Scientist: The target is a cyanobacterial excinuclease ABC C subunit domain protein, possibly a single domain of it.

Target sequence: MASYPSFSVDQILSNPNAVNPWLLEAKPFTQKRELPSVAAIYFVLRADEILYSGSSINLRKRWNGSGHRISQLIVDRPLENEIQLTWLRCQGNQRLYLQNMEMALIRGLDPLLNKTFKRTKNK

Starting minibinder: DKAAEKLFELFEDARHGLRDKLEELGFSNEKIEKALIKYQPVVIKEYNLFEKKKKKIGGSGSEESLNKVLDKINKKLNKKVIKIIKEAQ

This is the structural model for those sequences.
Amino acid sequence: MASYPSFSVDQILSNPNAVNPWLLEAKPFTQKRELPSVAAIYFVLRADEILYSGSSINLRKRWNGSGHRISQLIVDRPLENEIQLTWLRCQGNQRLYLQNMEMALIRGLDPLLNKTFKRTKNK
Amino acid sequence: DKAAEKLFELFEDARHGLRDKLEELGFSNEKIEKALIKYQPVVIKEYNLFEKKKKKIGGSGSEESLNKVLDKINKKLNKKVIKIIKEAQ
């Protein structure tokens, strides 16, 4: 099992560019049912681009439930076979800061869809 | 620690509900992110309050008492979400 980088809340907030989404735990989108039931910050990757960054208290539930706009966009385009999901696990009190870390990573890594995601997309 | 896990579910439900409602109302991602910034301090405050009350109730304490704390917190979260939405409009 490969050793994955870990980050503190403070490291992410102060230097989000230190996070390389390509070096994290990963699954293809087509294997989203195999995602762990953990709190996490996650990334939607396509080839050499970061399409989206988000977070959830339960990664598996988020990607396999209803009402998940980026998941529906992937299916609608369709992009299923081109998408890799990667994530940073958040444990204990790190879960209090999921939103803060997500926002820092969006600002630092500038994912393509977080600035231009359509407001009215339905599932 | 079922009560703590429920608390994190309440935080997530409120955060996603806030985002979903602002998206439904047609707000830009930038405005939605500014609104979510207003939500975050409530999470920290309510978590600290929950942990304080959990310590006072004790280990074999009443599940009913912790559920009452969770219901109170959920009401505060919903009030805050409503306030943020009104202020954004």

Colleague: All structures and outcomes here are computed, with designs judged by interface scores rather than by experiment.

Scientist: The first step is Phe8Ile/Phe27Leu/Glu33Asp. In binder helix 1, Phe8 rests against target Ile57, Arg95 and Leu96. Loop residue Phe27 has no lasting target contact, and Glu33 in helix 2 lies near the target's like-charged Glu102. What happens?

Colleague: It ranks far worse than the start, with no reliable placement on the target. Isoleucine may cover that hydrophobic patch poorly, though the edits cannot be separated.

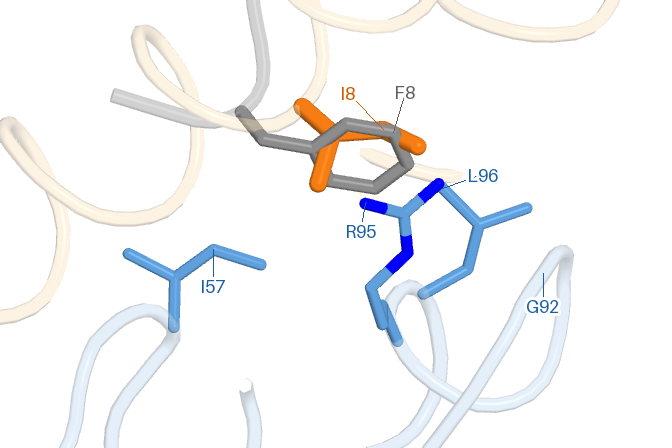
Phe8Ile near target Ile57, Arg95 and Leu96, with the old side chain gray, the new one orange and target residues blue. The close-ups each come from a single predicted structure, whose polar contacts are dashed; a bond that most other predictions lack is treated as absent in the text.

Scientist: And Glu12Asp/Glu33Thr/Lys75Ala? Glu12, in helix 1, hydrogen-bonds to target Ser56 and the Ile57 backbone. Glu33 neighbors target Glu102, while Lys75 in helix 3 makes no steady contact.

Colleague: This is superior by the score and becomes the working design. Asp12 keeps those bonds, and Thr33 grazes target Met103. Binder His16 gains contacts with target Ser55 and Ser56, and binder Arg19 pairs with Glu102. Relieved charge repulsion plausibly contributes.

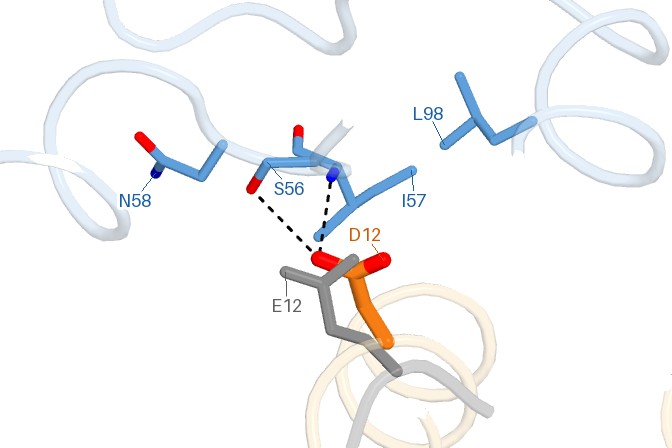
Glu12Asp beside target Ser56 and Ile57.

Scientist: What about Asp12Val/His16Tyr/Gln40Ser? Asp12 bonds to target Ser56 and Ile57, and His16, in helix 1, to the Ser55 backbone. Gln40 in helix 2 bonds to target Asn100 and the Leu96 backbone.

Colleague: It is far inferior, and its position is uncertain. Valine's side chain cannot hydrogen-bond and serine has little reach, so several polar anchors may fail together.

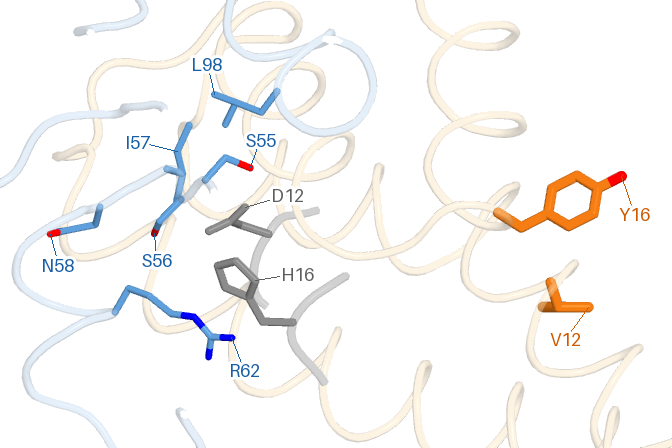
His16Tyr and Asp12Val, overlaid on the earlier pose, near target Ser55, Ser56, Ile57 and Arg62.

Scientist: Take Arg15Lys/Asp20Met/Leu36Ala. In helix 1, Arg15 engages target Ser55, Gln99 and Glu102, and Asp20 forms a salt bridge with target Arg62. Leu36, in helix 2, lies against Gln99 and bonds to it through its backbone.

Colleague: The variant ranks far worse. Lys15 keeps the polar contacts but leaves Gln99, Ala36 loses the backbone bond, and Met20 cannot pair with Arg62, which now has binder Arg19 nearby. Lost packing and poorer charge matching could both matter.

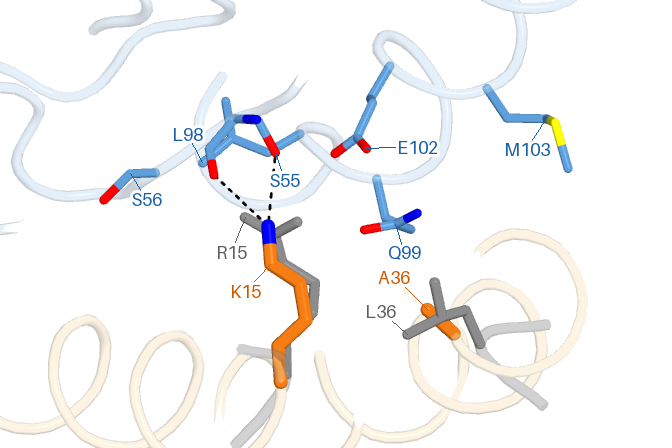
Arg15Lys and Leu36Ala near target Ser55, Gln99 and Glu102.

Scientist: How does Asp12Asn/Arg15Phe/Arg19Lys fare? Asp12 holds target Ser56 and Ile57, while Arg15 and Arg19, both in helix 1, pair with target Glu102.

Colleague: It is inferior by the score. Asn12 moves to target Ser55, Phe15 trades polar bonds for packing on Gln99 and Met103, and Lys19 reaches Tyr52 as well as Glu102. Binder His16 and Asp20 lose target Arg62. The added hydrophobic contact apparently cannot repay the disturbed network.

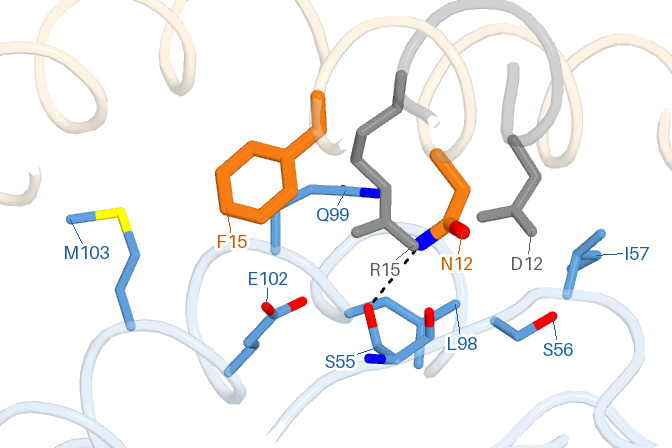
Arg15Phe and Asp12Asn near target Ser55, Ser56, Gln99 and Met103.

Scientist: Consider Phe8Tyr/Glu23Gln/Tyr39Arg. Phe8 covers the target's Ile57 patch, Glu23 in helix 1 leans on target Arg69, and Tyr39 in helix 2 brushes target Gln99.

Colleague: That ranks far worse, without a trustworthy pose. A hydroxyl may not suit the patch, or the more positive binder may clash with the target's arginines.

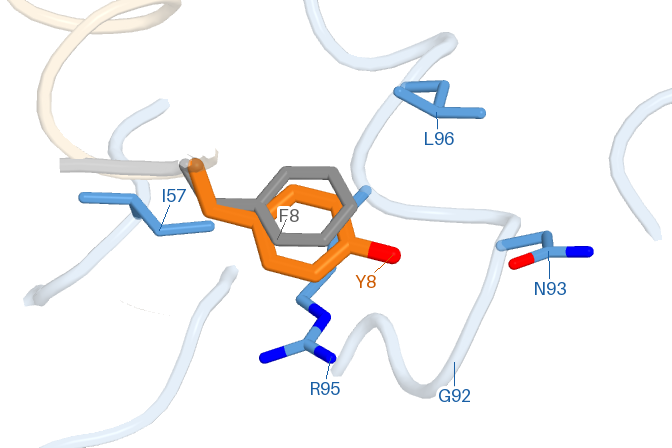
Phe8Tyr near target Ile57, Arg95 and Leu96.

Scientist: And His16Glu alone? The histidine bonds to the target's Ser55 backbone and touches Ser56 and Arg62.

Colleague: By the score it is far inferior. Glu16 makes a salt bridge with Arg62 but gives up both serines, and binder Arg19 ends up near Arg62. The ring's fit and backbone bond seem more valuable than an extra charge pair.

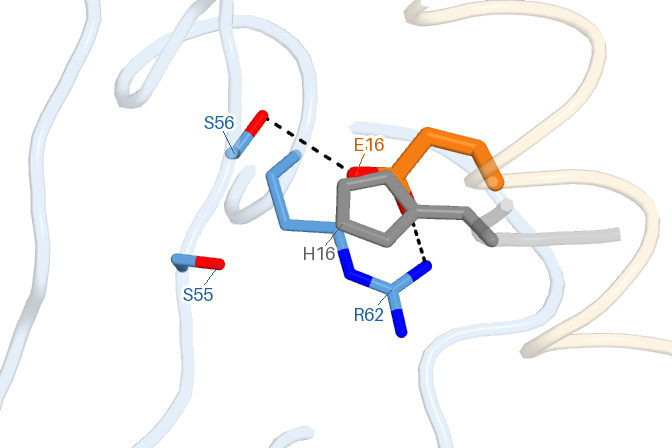
His16Glu beside target Ser55, Ser56 and Arg62.

Scientist: What of Glu5Leu/His16Asn/Leu36Phe? Glu5, in helix 1, pairs with target Arg95. His16 contacts target Ser55, Ser56 and Arg62, and Leu36 meets target Gln99.

Colleague: It ranks worse. Leu5 and Phe36 only skim their partners, Asn16 retains just Arg62, and binder Arg15 slips off Gln99. Losing the serines echoes His16Glu, but the other losses may count too.

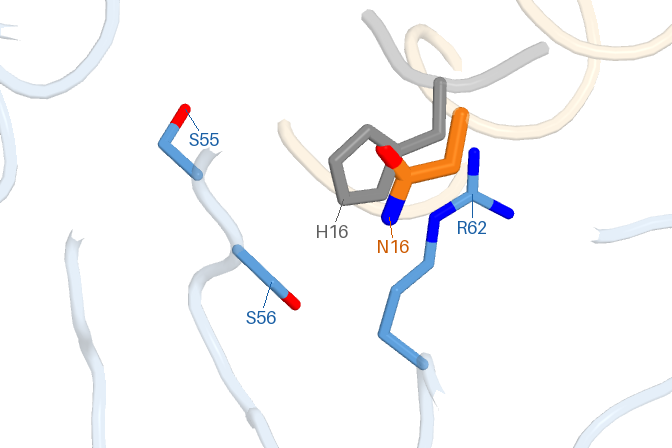
His16Asn beside target Ser55, Ser56 and Arg62.

Scientist: Now Ile44Phe, in helix 2, where the isoleucine sits against target Tyr97?

Colleague: It ranks better and joins the working design. Phe44 has the same partner, and its broad ring probably fits the tyrosine more fully.

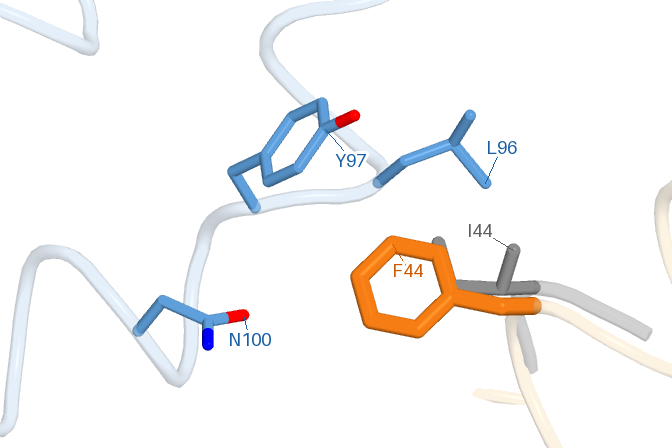
Ile44Phe near target Leu96, Tyr97 and Asn100.

Scientist: What does Asn29Asp do? This helix 2 asparagine touches target Asn114 and Lys115.

Colleague: The ranking is about level, so it is not adopted. Asp29 touches only Lys115, with no salt bridge despite the opposite charges.

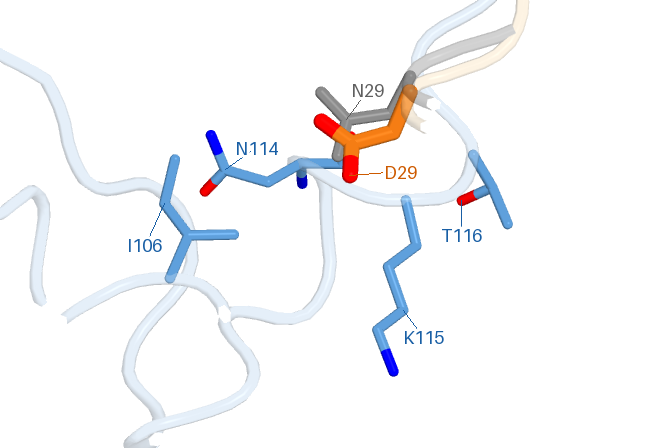
Asn29Asp near target Asn114, Lys115 and Thr116.

Scientist: And Glu5Asp/Arg19Lys/Asn29Asp? The old residues contact target Arg95, Glu102, and Asn114 with Lys115, respectively.

Colleague: This is superior by the score, and the working design takes all three. Asp5 keeps its salt bridge, Lys19 bonds to target Tyr52 instead of Glu102, and Asp29 grazes Thr116. Asn29Asp alone changed little, which points to the other edits or the combination, but the contacts offer no clear explanation.

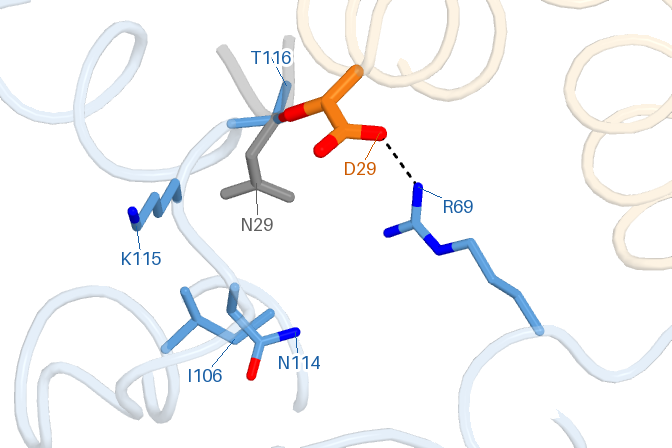
Asn29Asp near target Arg69, Asn114, Lys115 and Thr116.

Scientist: Then Tyr47His? In helix 2, Tyr47 hydrogen-bonds to target Asn93 and rests on Leu96.

Colleague: It ranks about the same, and tyrosine stays. His47 keeps Leu96 but loses Asn93, while binder Gln40 gains a bond to target Gln99. The Asn93 bond appears dispensable or compensated.

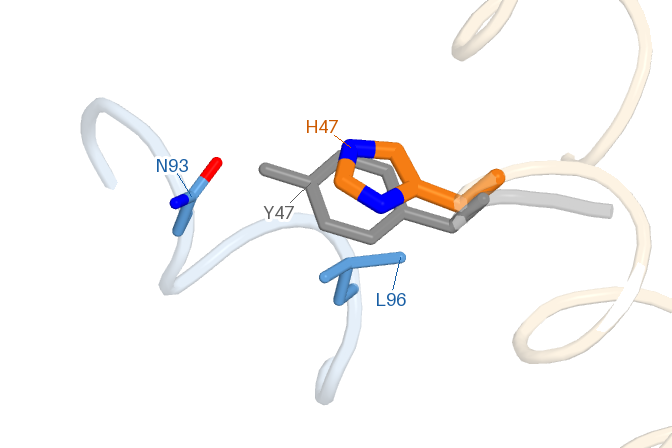
Tyr47His beside target Asn93 and Leu96.

Scientist: What about Glu46Lys/Tyr47His/Leu70Ala? Tyr47 meets target Asn93 and Leu96. Neither Glu46 in helix 2 nor Leu70 in helix 3 steadily touches the target.

Colleague: It ranks far worse. The binder shifts, His47 disengages, and binder Leu36, Gln40 and Phe44 lose contacts with target Gln99 or Tyr97. Since His47 alone was tolerated, the charge reversal or weaker internal packing may be displacing helix 2.

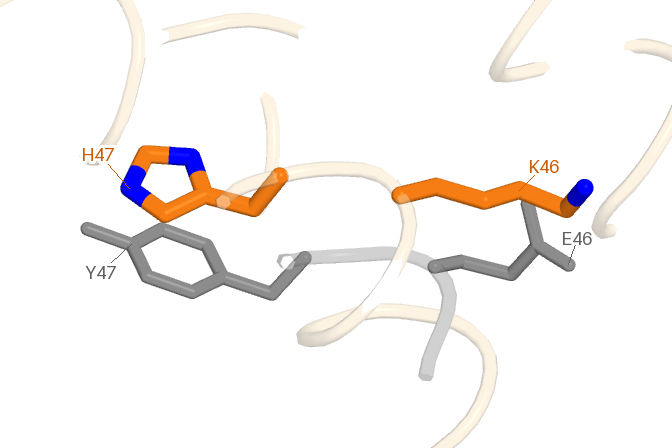
Tyr47His and Glu46Lys, with the old binder overlaid on the new pose and no target residue close enough to draw.

Scientist: And Phe8Gln by itself, replacing the ring against target Ile57, Arg95 and Leu96?

Colleague: It is inferior by the score. Gln8 keeps Ile57 and Arg95 but loses Leu96, which binder Phe11 now touches, and binder Tyr47 loses its bond to Asn93. A flexible polar chain probably fills this patch less well.

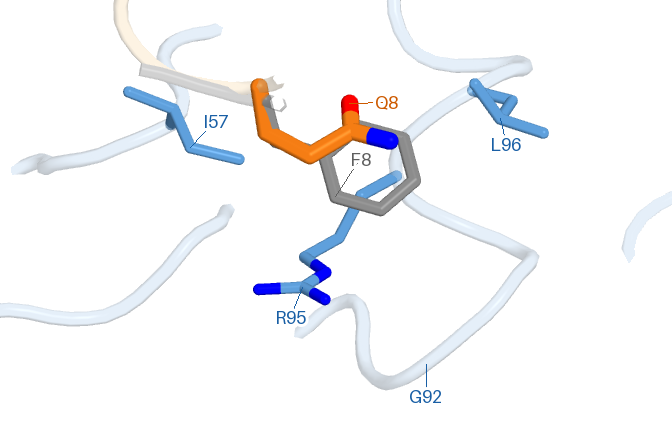
Phe8Gln near target Ile57, Arg95 and Leu96.

Scientist: How about Phe8Ile/Arg15Leu/Gln40Leu? Phe8 covers that patch, Arg15 bonds to target Ser55 and Glu102, and Gln40 to target Asn100.

Colleague: The result ranks far worse, with no dependable binding arrangement predicted. The ring is gone and leucines cannot supply those polar bonds, so any of these could be responsible.

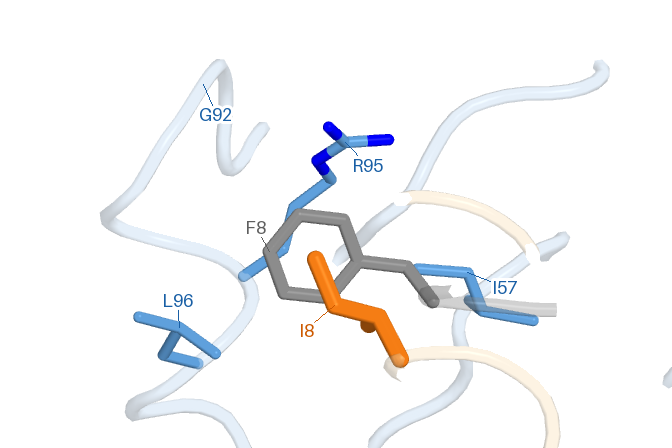
Phe8Ile near target Ile57, Gly92, Arg95 and Leu96.

Scientist: And Phe8Asp/Asp13Glu/Phe44Ser? Phe8 lies on target Ile57, Arg95 and Leu96, Asp13 in helix 1 pairs with target Lys61, and Phe44 meets target Tyr97.

Colleague: It is far inferior by the score. Asp8 forms a salt bridge with Arg95 and Glu13 keeps Lys61, but Ser44 and binder Tyr47 lose touch with the target. A charge pair seems a poor substitute for aromatic packing.

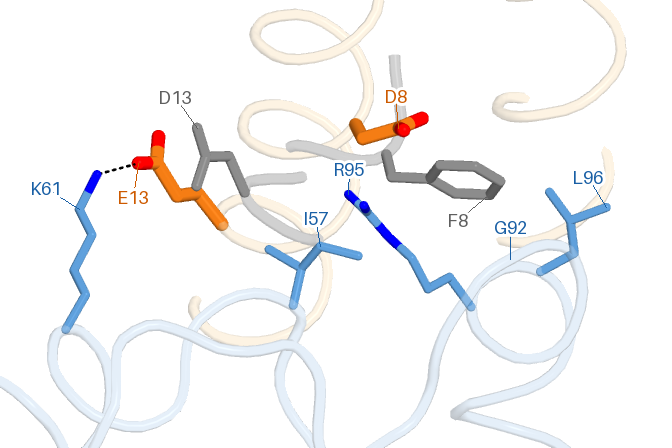
Phe8Asp and Asp13Glu near target Ile57, Lys61, Arg95 and Leu96.

Scientist: Which design is best overall?

Colleague: The one carrying Glu5Asp/Glu12Asp/Arg19Lys/Asn29Asp/Glu33Thr/Ile44Phe/Lys75Ala. It ranks far better than the start, and its interface is confidently predicted.

Final sequence: DKAADKLFELFDDARHGLKDKLEELGFSDEKITKALIKYQPVVFKEYNLFEKKKKKIGGSGSEESLNKVLDKINAKLNKKVIKIIKEAQ

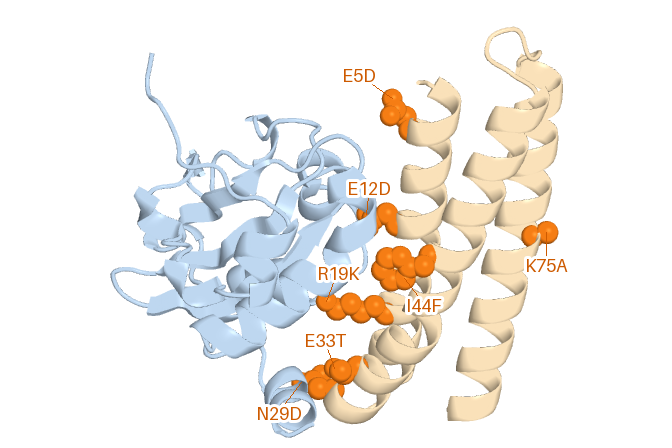
The whole final complex, with the target pale blue, the binder pale orange and side chains differing from the start as orange spheres.

Scientist: What does this target want from a binder?

Colleague: The predictions favor phenylalanine at binder position 8, against target Ile57, Arg95 and Leu96, and at 44, against Tyr97. They also favor His16 beside target Ser55 and Ser56. Single edits support each of these.

Evidence from combined edits favors a polar network of binder Asp12, Arg15 and Gln40, reaching target Ser55 through Ile57, Gln99, Asn100 and Glu102, with Leu36 bracing Gln99. Acids at binder positions 5, 13 and 20 complement target Arg95, Lys61 and Arg62, while neutral Thr33 avoids repelling Glu102. Positions 29 and 47 allow some variation.

The predictions argue against trading well-fitted rings for salt bridges, making the polar network hydrophobic, or assuming that residues away from the interface are free to change.